# Side chains at a nanobody interface with holo-[acyl-carrier-protein] synthase

Our target was holo-[acyl-carrier-protein] synthase from Gammaproteobacteria: MIAGIGTDIASIARFKKILERRSDTFARRILTDSELSIFQSHPQQAAWLAKRFAAKEAASKALGTGIGKVSFQHLETFSDELGAPHMRFLGYALELQTERGIKAIHLSLSDEIEHALAFVVLEC

Our starting binder was a 121-residue nanobody: EVQLVESGGGLVQAGGSLRLSCAASGFISGILEMDWYRQAPGKQRVVVASSDRPGNQEYSNSVKGRFTISRDNAKNTVYLQMNSLKPEDTAVYYCAALDSGRTSLFIGNYWGQGTQVTVSS

A model of the two together, with the target as the first chain:
Amino acid sequence: MIAGIGTDIASIARFKKILERRSDTFARRILTDSELSIFQSHPQQAAWLAKRFAAKEAASKALGTGIGKVSFQHLETFSDELGAPHMRFLGYALELQTERGIKAIHLSLSDEIEHALAFVVLEC
Amino acid sequence: EVQLVESGGGLVQAGGSLRLSCAASGFISGILEMDWYRQAPGKQRVVVASSDRPGNQEYSNSVKGRFTISRDNAKNTVYLQMNSLKPEDTAVYYCAALDSGRTSLFIGNYWGQGTQVTVSS
Repeated sequence: MIAGIGTDIASIARFKKILERRSDTFARRILTDSELSIFQSHPQQAAWLAKRFAAKEAASKALGTGIGKVSFQHLETFSDELGAPHMRFLGYALELQTERGIKAIHLSLSDEIEHALAFVVLEC
Repeated sequence: EVQLVESGGGLVQAGGSLRLSCAASGFISGILEMDWYRQAPGKQRVVVASSDRPGNQEYSNSVKGRFTISRDNAKNTVYLQMNSLKPEDTAVYYCAALDSGRTSLFIGNYWGQGTQVTVSS
């Protein structure tokens, strides 16, 4: 059964512009410590960050909360051994997951030169 | 479009205090962060204080302990309480809002017009 769905689309060029002005401050607000370590050494930082930002926004929409009490830090992405992206909930997002009986979090990411797209499905 | 209106700037003697306000209006759907920047004569604009939506705050080293940022999320308003002002704090102070909107296509900073703060000795 589907408990929620969400999507988001992001401009990679705008993320490049933000990163040029804000150094690591913006990335640190969006990424968990684990994600940040990958970001800091990633060869395509703006595209990588745009995809994760879109993923977290999409997840917050799937929860119906938006970003607020559910923070960016509560919506952690990671990759499996094949490089496929996944998400786990932490903190308040995890509390909502438990209360709603959400058993699986499905994440799909896509990008092209200018845009990154994320799609999240919550299964209960 | 997000519009920002600053107020509270002026002339003050060293050691004095000022309180700046910045109200965001217009199409406000996803403000992630509201910040204060300043630009001293002949220098680049730099961030002095930041507040994000959950309420985390960051300060530049030059203002820590003297400046306090606060945010009223219900009014989309940010404040900067500036105490123990020094001549080195003389600058145009800009409010900025980082807004993502309903999608991240138009994520970016939106700026106010700035307000002059002058600290005399």

Let us begin with the site. The target offered a strand running from D8 to S11, a hydrophobic patch including F15, I18, F26 and F53, helical arginines including R14, R21, R22 and R29, and a loop around G68.

Every structure and every effect on binding here came from computer prediction, with nothing measured. Residues are numbered sequentially along each chain, without an antibody numbering scheme, and each variant was built from the best nanobody so far, the current lead.

## 1. S104K

In the binder's CDR3, S104 hydrogen-bonded to target D8, paired its backbone with I9 and S11, and rested against A10 and F53. With lysine there, the variant scored far below the starting design. No reliable binding pose emerged, suggesting that a long, charged side chain could not fit beside the strand.

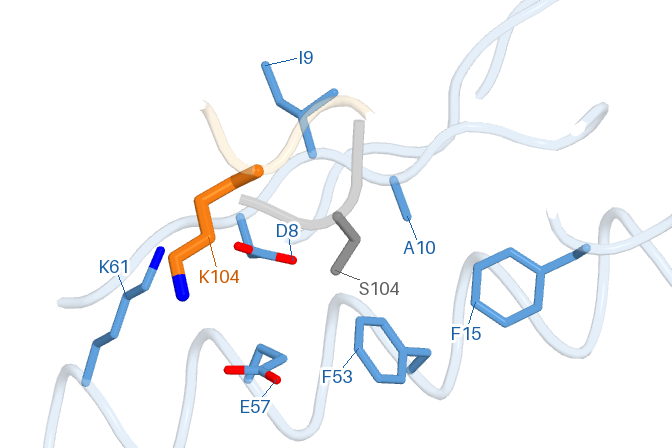
S104K among target D8, I9, A10 and F53, with the old side chain gray, the new one orange and target residues blue. These views use one predicted model apiece and draw its polar contacts as dashes; only those that persist from model to model count as bonds in the text.

## 2. N109D

Further along CDR3, N109 hydrogen-bonded to target R22. Aspartate was predicted to improve binding, and this variant became the current lead. D109 formed salt bridges with target R21 and R22 and touched I18, while binder Y37 and V47 gained contacts around target S23. A short acid probably suited these neighboring arginines.

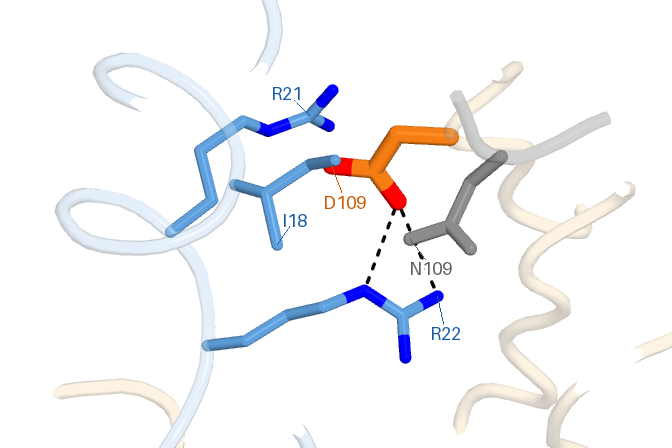
N109D beside target I18, R21 and R22.

## 3. D109E

This replacement lengthened the acid that bridged target R21 and R22 and touched I18. The variant was a poorer predicted binder, so aspartate stayed. Glutamate kept the salt bridges but lost I18, and the contacts from binder Y37 and V47 disappeared. Charge alone was apparently not enough.

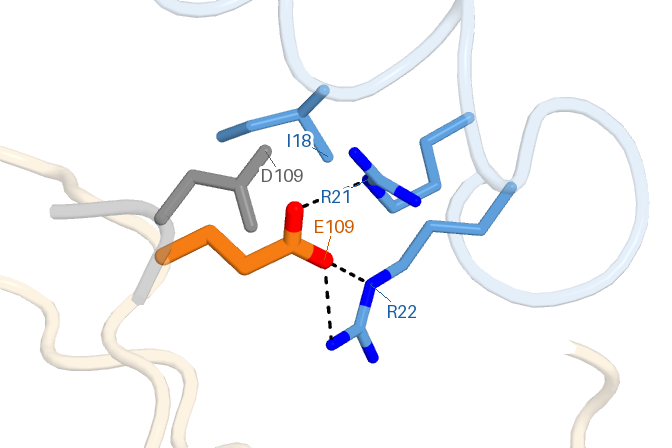
D109E with target I18, R21 and R22.

## 4. I107Y

I107 in CDR3 nestled among target R14, F15, I18 and F26, its backbone hydrogen-bonded to R14. The tyrosine variant was predicted to bind far worse than the current lead. It could not be placed on the target with confidence, perhaps because the ring was too bulky for this hydrophobic pocket.

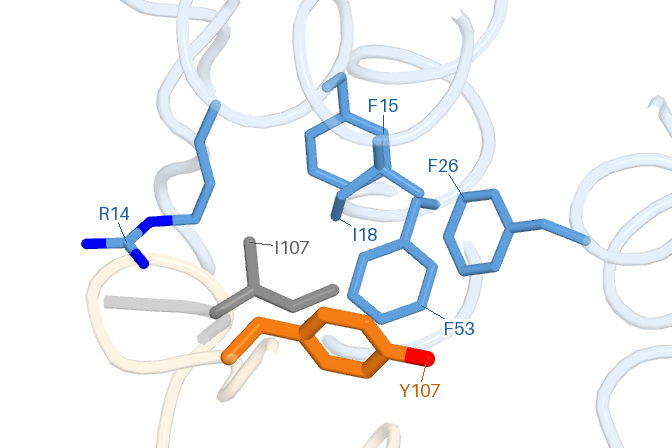
I107Y among target R14, F15, I18, F26 and F53.

## 5. D109W

Back at binder position 109, tryptophan replaced the aspartate that paired with target R21 and R22. The variant scored about level with the current lead and was not kept. W109 lay against R22 without salt bridges, while binder L32 and S100 gained contacts with target F72 and F53, respectively. Packing may have compensated for the lost charge pairing.

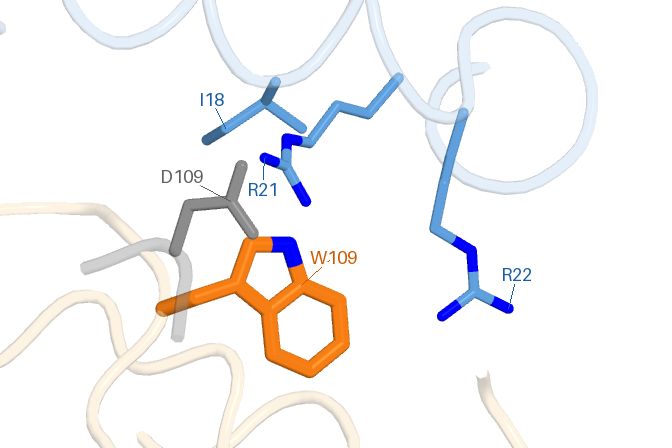
D109W next to target I18, R21 and R22.

## 6. E33M

Over in CDR1, E33 formed salt bridges with target R22 and R29 and a hydrogen bond with T25. Methionine gave a better predicted binder and was carried forward. M33 packed against target F26 and R29, so a flexible nonpolar chain probably served this edge of the hydrophobic patch better than a charge did.

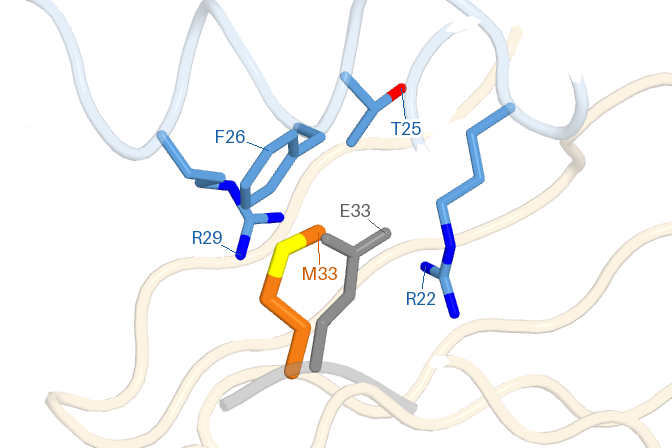
E33M near target R22, T25, F26 and R29.

## 7. S104N

Binder S104, still hydrogen-bonded to target D8 and I9, was next changed to asparagine. The replacement was predicted to impair binding. N104 only grazed those residues, and its neighbor L105 lost its backbone pairing with I9. Like lysine, asparagine seemed too large to let CDR3 lie along the strand.

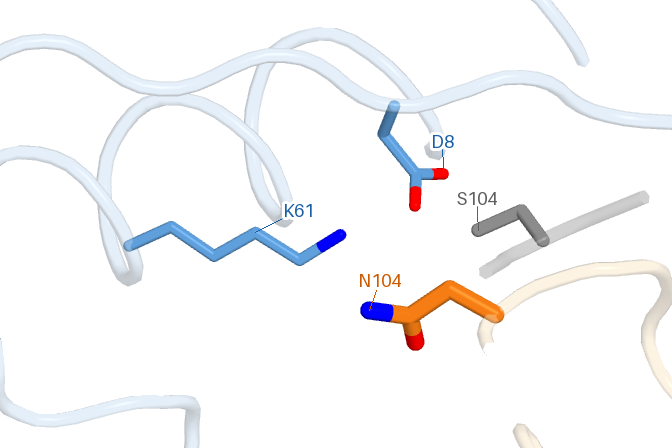
S104N near target D8 and K61, with the old binder overlaid on the new pose.

## 8. E58D

In CDR2, E58 formed a salt bridge with target R28. Shortening it to aspartate left predicted binding about the same, and the current lead stood. D58 paired with target R29 instead, plausibly an even trade between arginines.

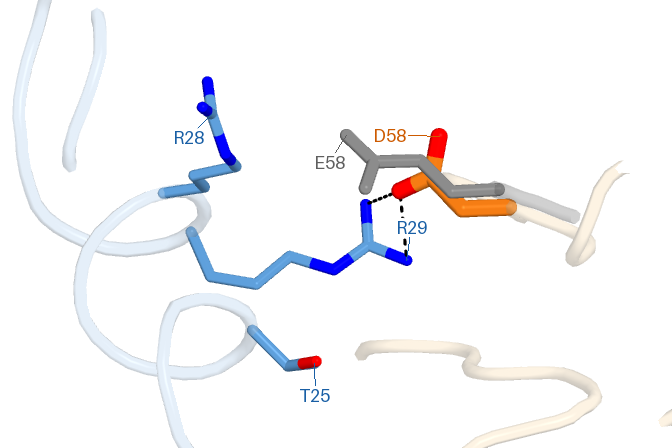
E58D beside target T25, R28 and R29.

## 9. S50D

Also in CDR2, S50 hydrogen-bonded through its backbone to target R29. The aspartate variant scored much like the current lead, so serine remained. D50 touched target T25 and formed salt bridges with R28 and R29, whose benefit may have been offset by the cost of stripping water from the charges.

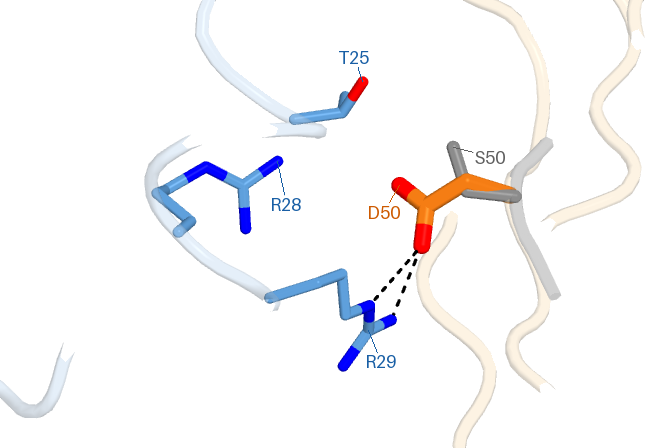
S50D with target T25, R28 and R29.

## 10. D35L

D35 in CDR1 formed a salt bridge with target R22. With leucine in its place, the variant was predicted to bind worse. L35 found no lasting partner, and binder M33 lost target F26. Small gains elsewhere apparently could not make up for these losses.

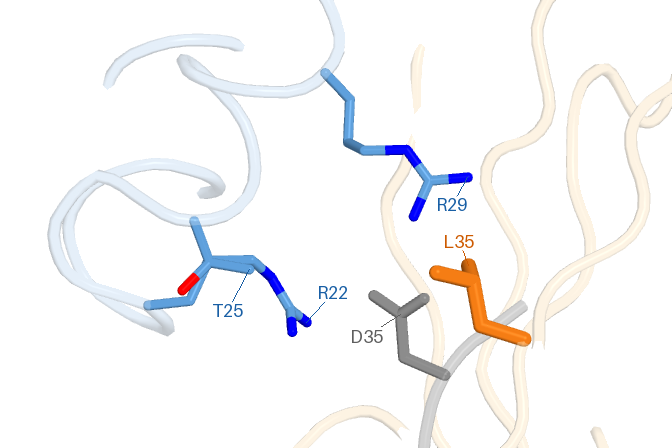
D35L near target R22, T25 and R29.

## 11. P54N

P54 in CDR2 just brushed G68 and S71 in the target's loop. Asparagine made little difference to predicted binding and was not adopted. N54 hydrogen-bonded to the backbone of G68, a bond perhaps worth little more than one to water.

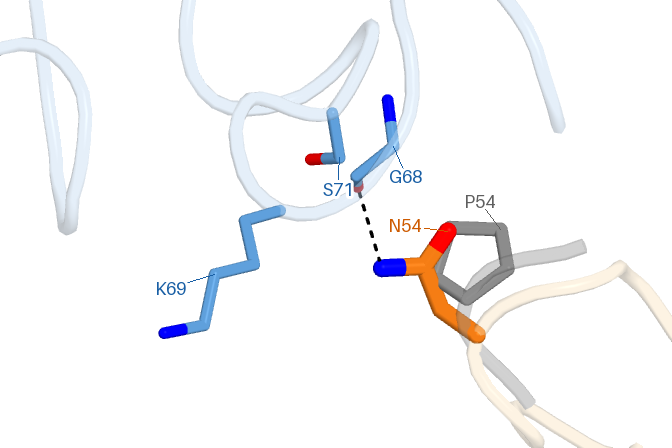
P54N beside target G68, K69 and S71.

## 12. E58K

This replacement reversed the charge of binder E58, the partner of target R28. The variant scored about the same as the current lead, which stayed. K58 made no stable contact, and target R29 exchanged binder S50 and D52 for D35. The salt bridge at position 58 thus appeared dispensable.

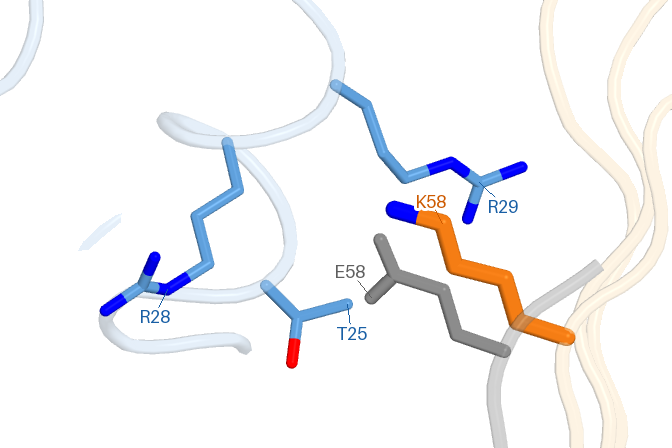
E58K near target T25, R28 and R29.

## 13. I107W

Binder I107, now against target R14, F15, I18 and F53, was changed to tryptophan. The variant scored far below the current lead. W107 still occupied the patch and reached target F26, but binder S104 lost its backbone bond to target D8, and binder D109 lost target I18. As with tyrosine, bulk was the likely problem.

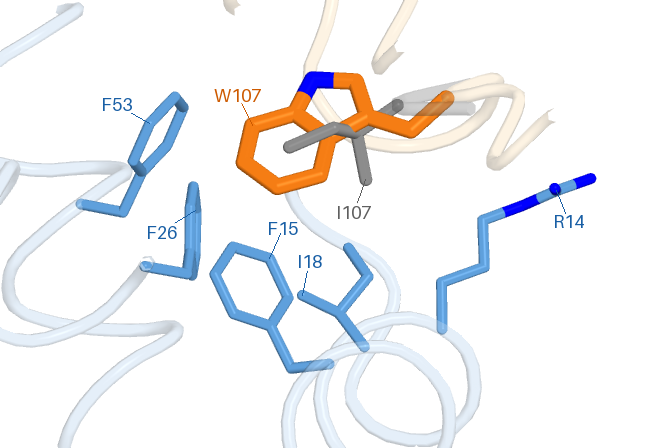
I107W among target R14, F15, I18, F26 and F53.

## 14. L105S

L105 in CDR3 packed against target I9, S11 and H115, while its backbone bonded to I9 and R14. Serine gave a poorer predicted binder. S105 hardly reached the strand, and binder S104 lost its hydrogen bonds to target D8 and I9. Leucine's packing had probably held this backbone segment in position.

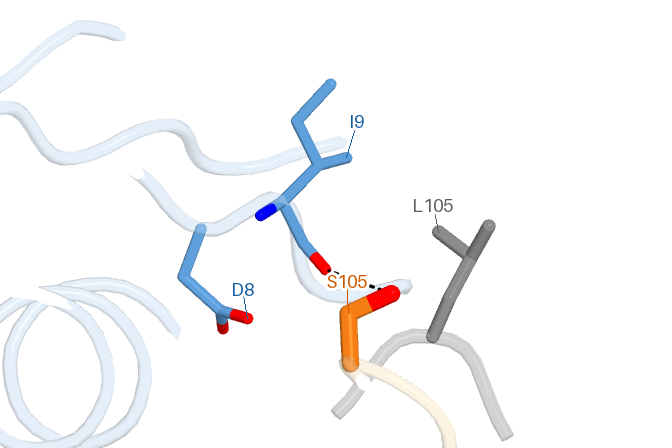
L105S by target D8 and I9, with the old binder overlaid on the new pose.

## 15. S100L

In the current lead, S100 of CDR3 had no consistent contact with the target. Leucine there was predicted to improve binding and was kept. L100 packed against target F53, and binder R102 gained a backbone hydrogen bond to target K61. The larger, nonpolar side chain likely covered aromatic surface that serine had left open.

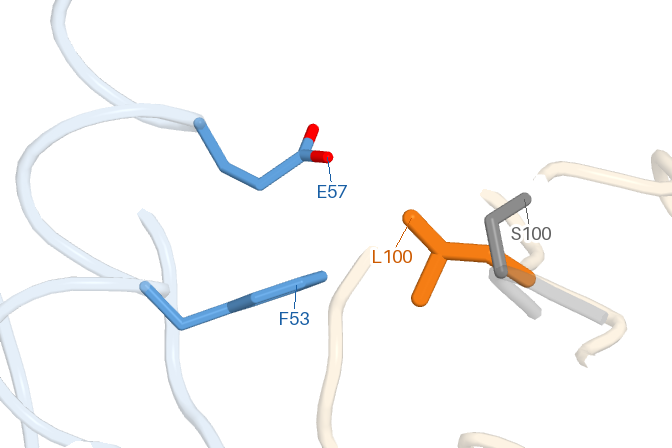
S100L beside target F53 and E57.

## 16. L98R

Nearby in CDR3, L98 sat against target I18, R22 and F26. The arginine variant was predicted to bind far worse than the current lead. It yielded no trustworthy pose, probably because a positive charge suited neither the hydrophobic surface nor the neighboring R22.

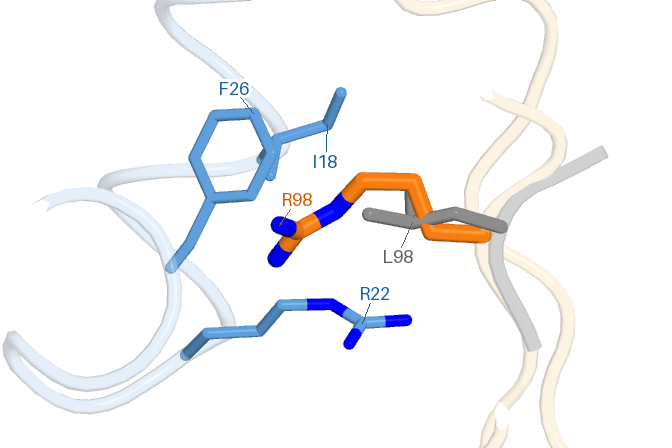
L98R near target I18, R22 and F26, with the variant overlaid on the earlier design's pose.

## 17. S51T

S51 in CDR2 made only glancing contact with target R29. The threonine variant was predicted to bind about equally well and was set aside. T51 hydrogen-bonded to R29 through its backbone, so the added methyl group seemingly contributed little.

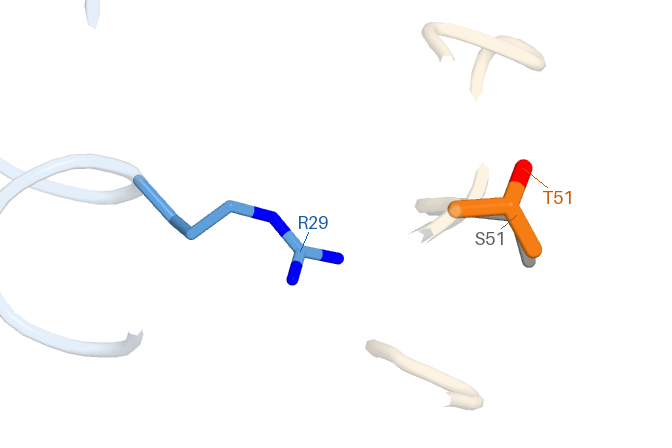
S51T next to target R29.

## 18. P54G

Binder P54 by now rested against target G68. The glycine variant scored above the current lead and replaced it. G54 only skimmed target G68 and K69, so the contacts did not explain the gain, although a more flexible backbone may have let CDR2 settle more comfortably.

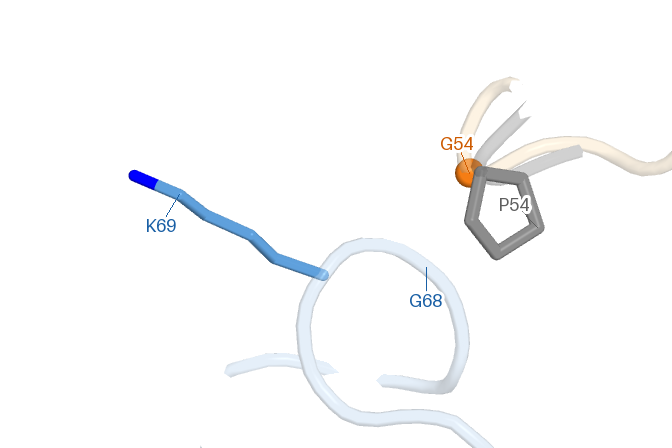
P54G beside target G68 and K69.

## What this target wants from a binder

The best design, N109D+E33M+S100L+P54G, had a confidently modelled interface and was predicted to bind far better than the start: EVQLVESGGGLVQAGGSLRLSCAASGFISGILMMDWYRQAPGKQRVVVASSDRGGNQEYSNSVKGRFTISRDNAKNTVYLQMNSLKPEDTAVYYCAALDLGRTSLFIGDYWGQGTQVTVSS

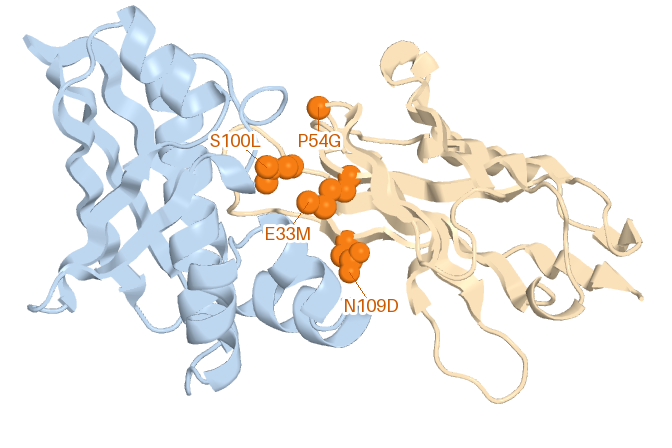
The whole final complex, with the target pale blue, the binder pale orange and side chains that differ from the start as orange spheres.

So what should we take away? The predictions favored a CDR3 lying closely along the target's strand, with a small serine at binder position 104 and leucine at 105. Over the hydrophobic patch they favored nonpolar, non-aromatic side chains: binder L98, L100 and I107, joined by M33 from CDR1.

Near target R22, they favored aspartate at binder positions 35 and 109, although tryptophan did about as well at 109. CDR2 was more tolerant: changes of charge at 50 and 58 mattered little, while glycine was preferred at 54.

The replacements to avoid, by these predictions, were larger side chains at 104, aromatic rings at 107, a positive charge at 98, serine at 105, leucine at 35 and the longer acid at 109. Even on this arginine-rich surface, fit appeared to matter more than extra salt bridges.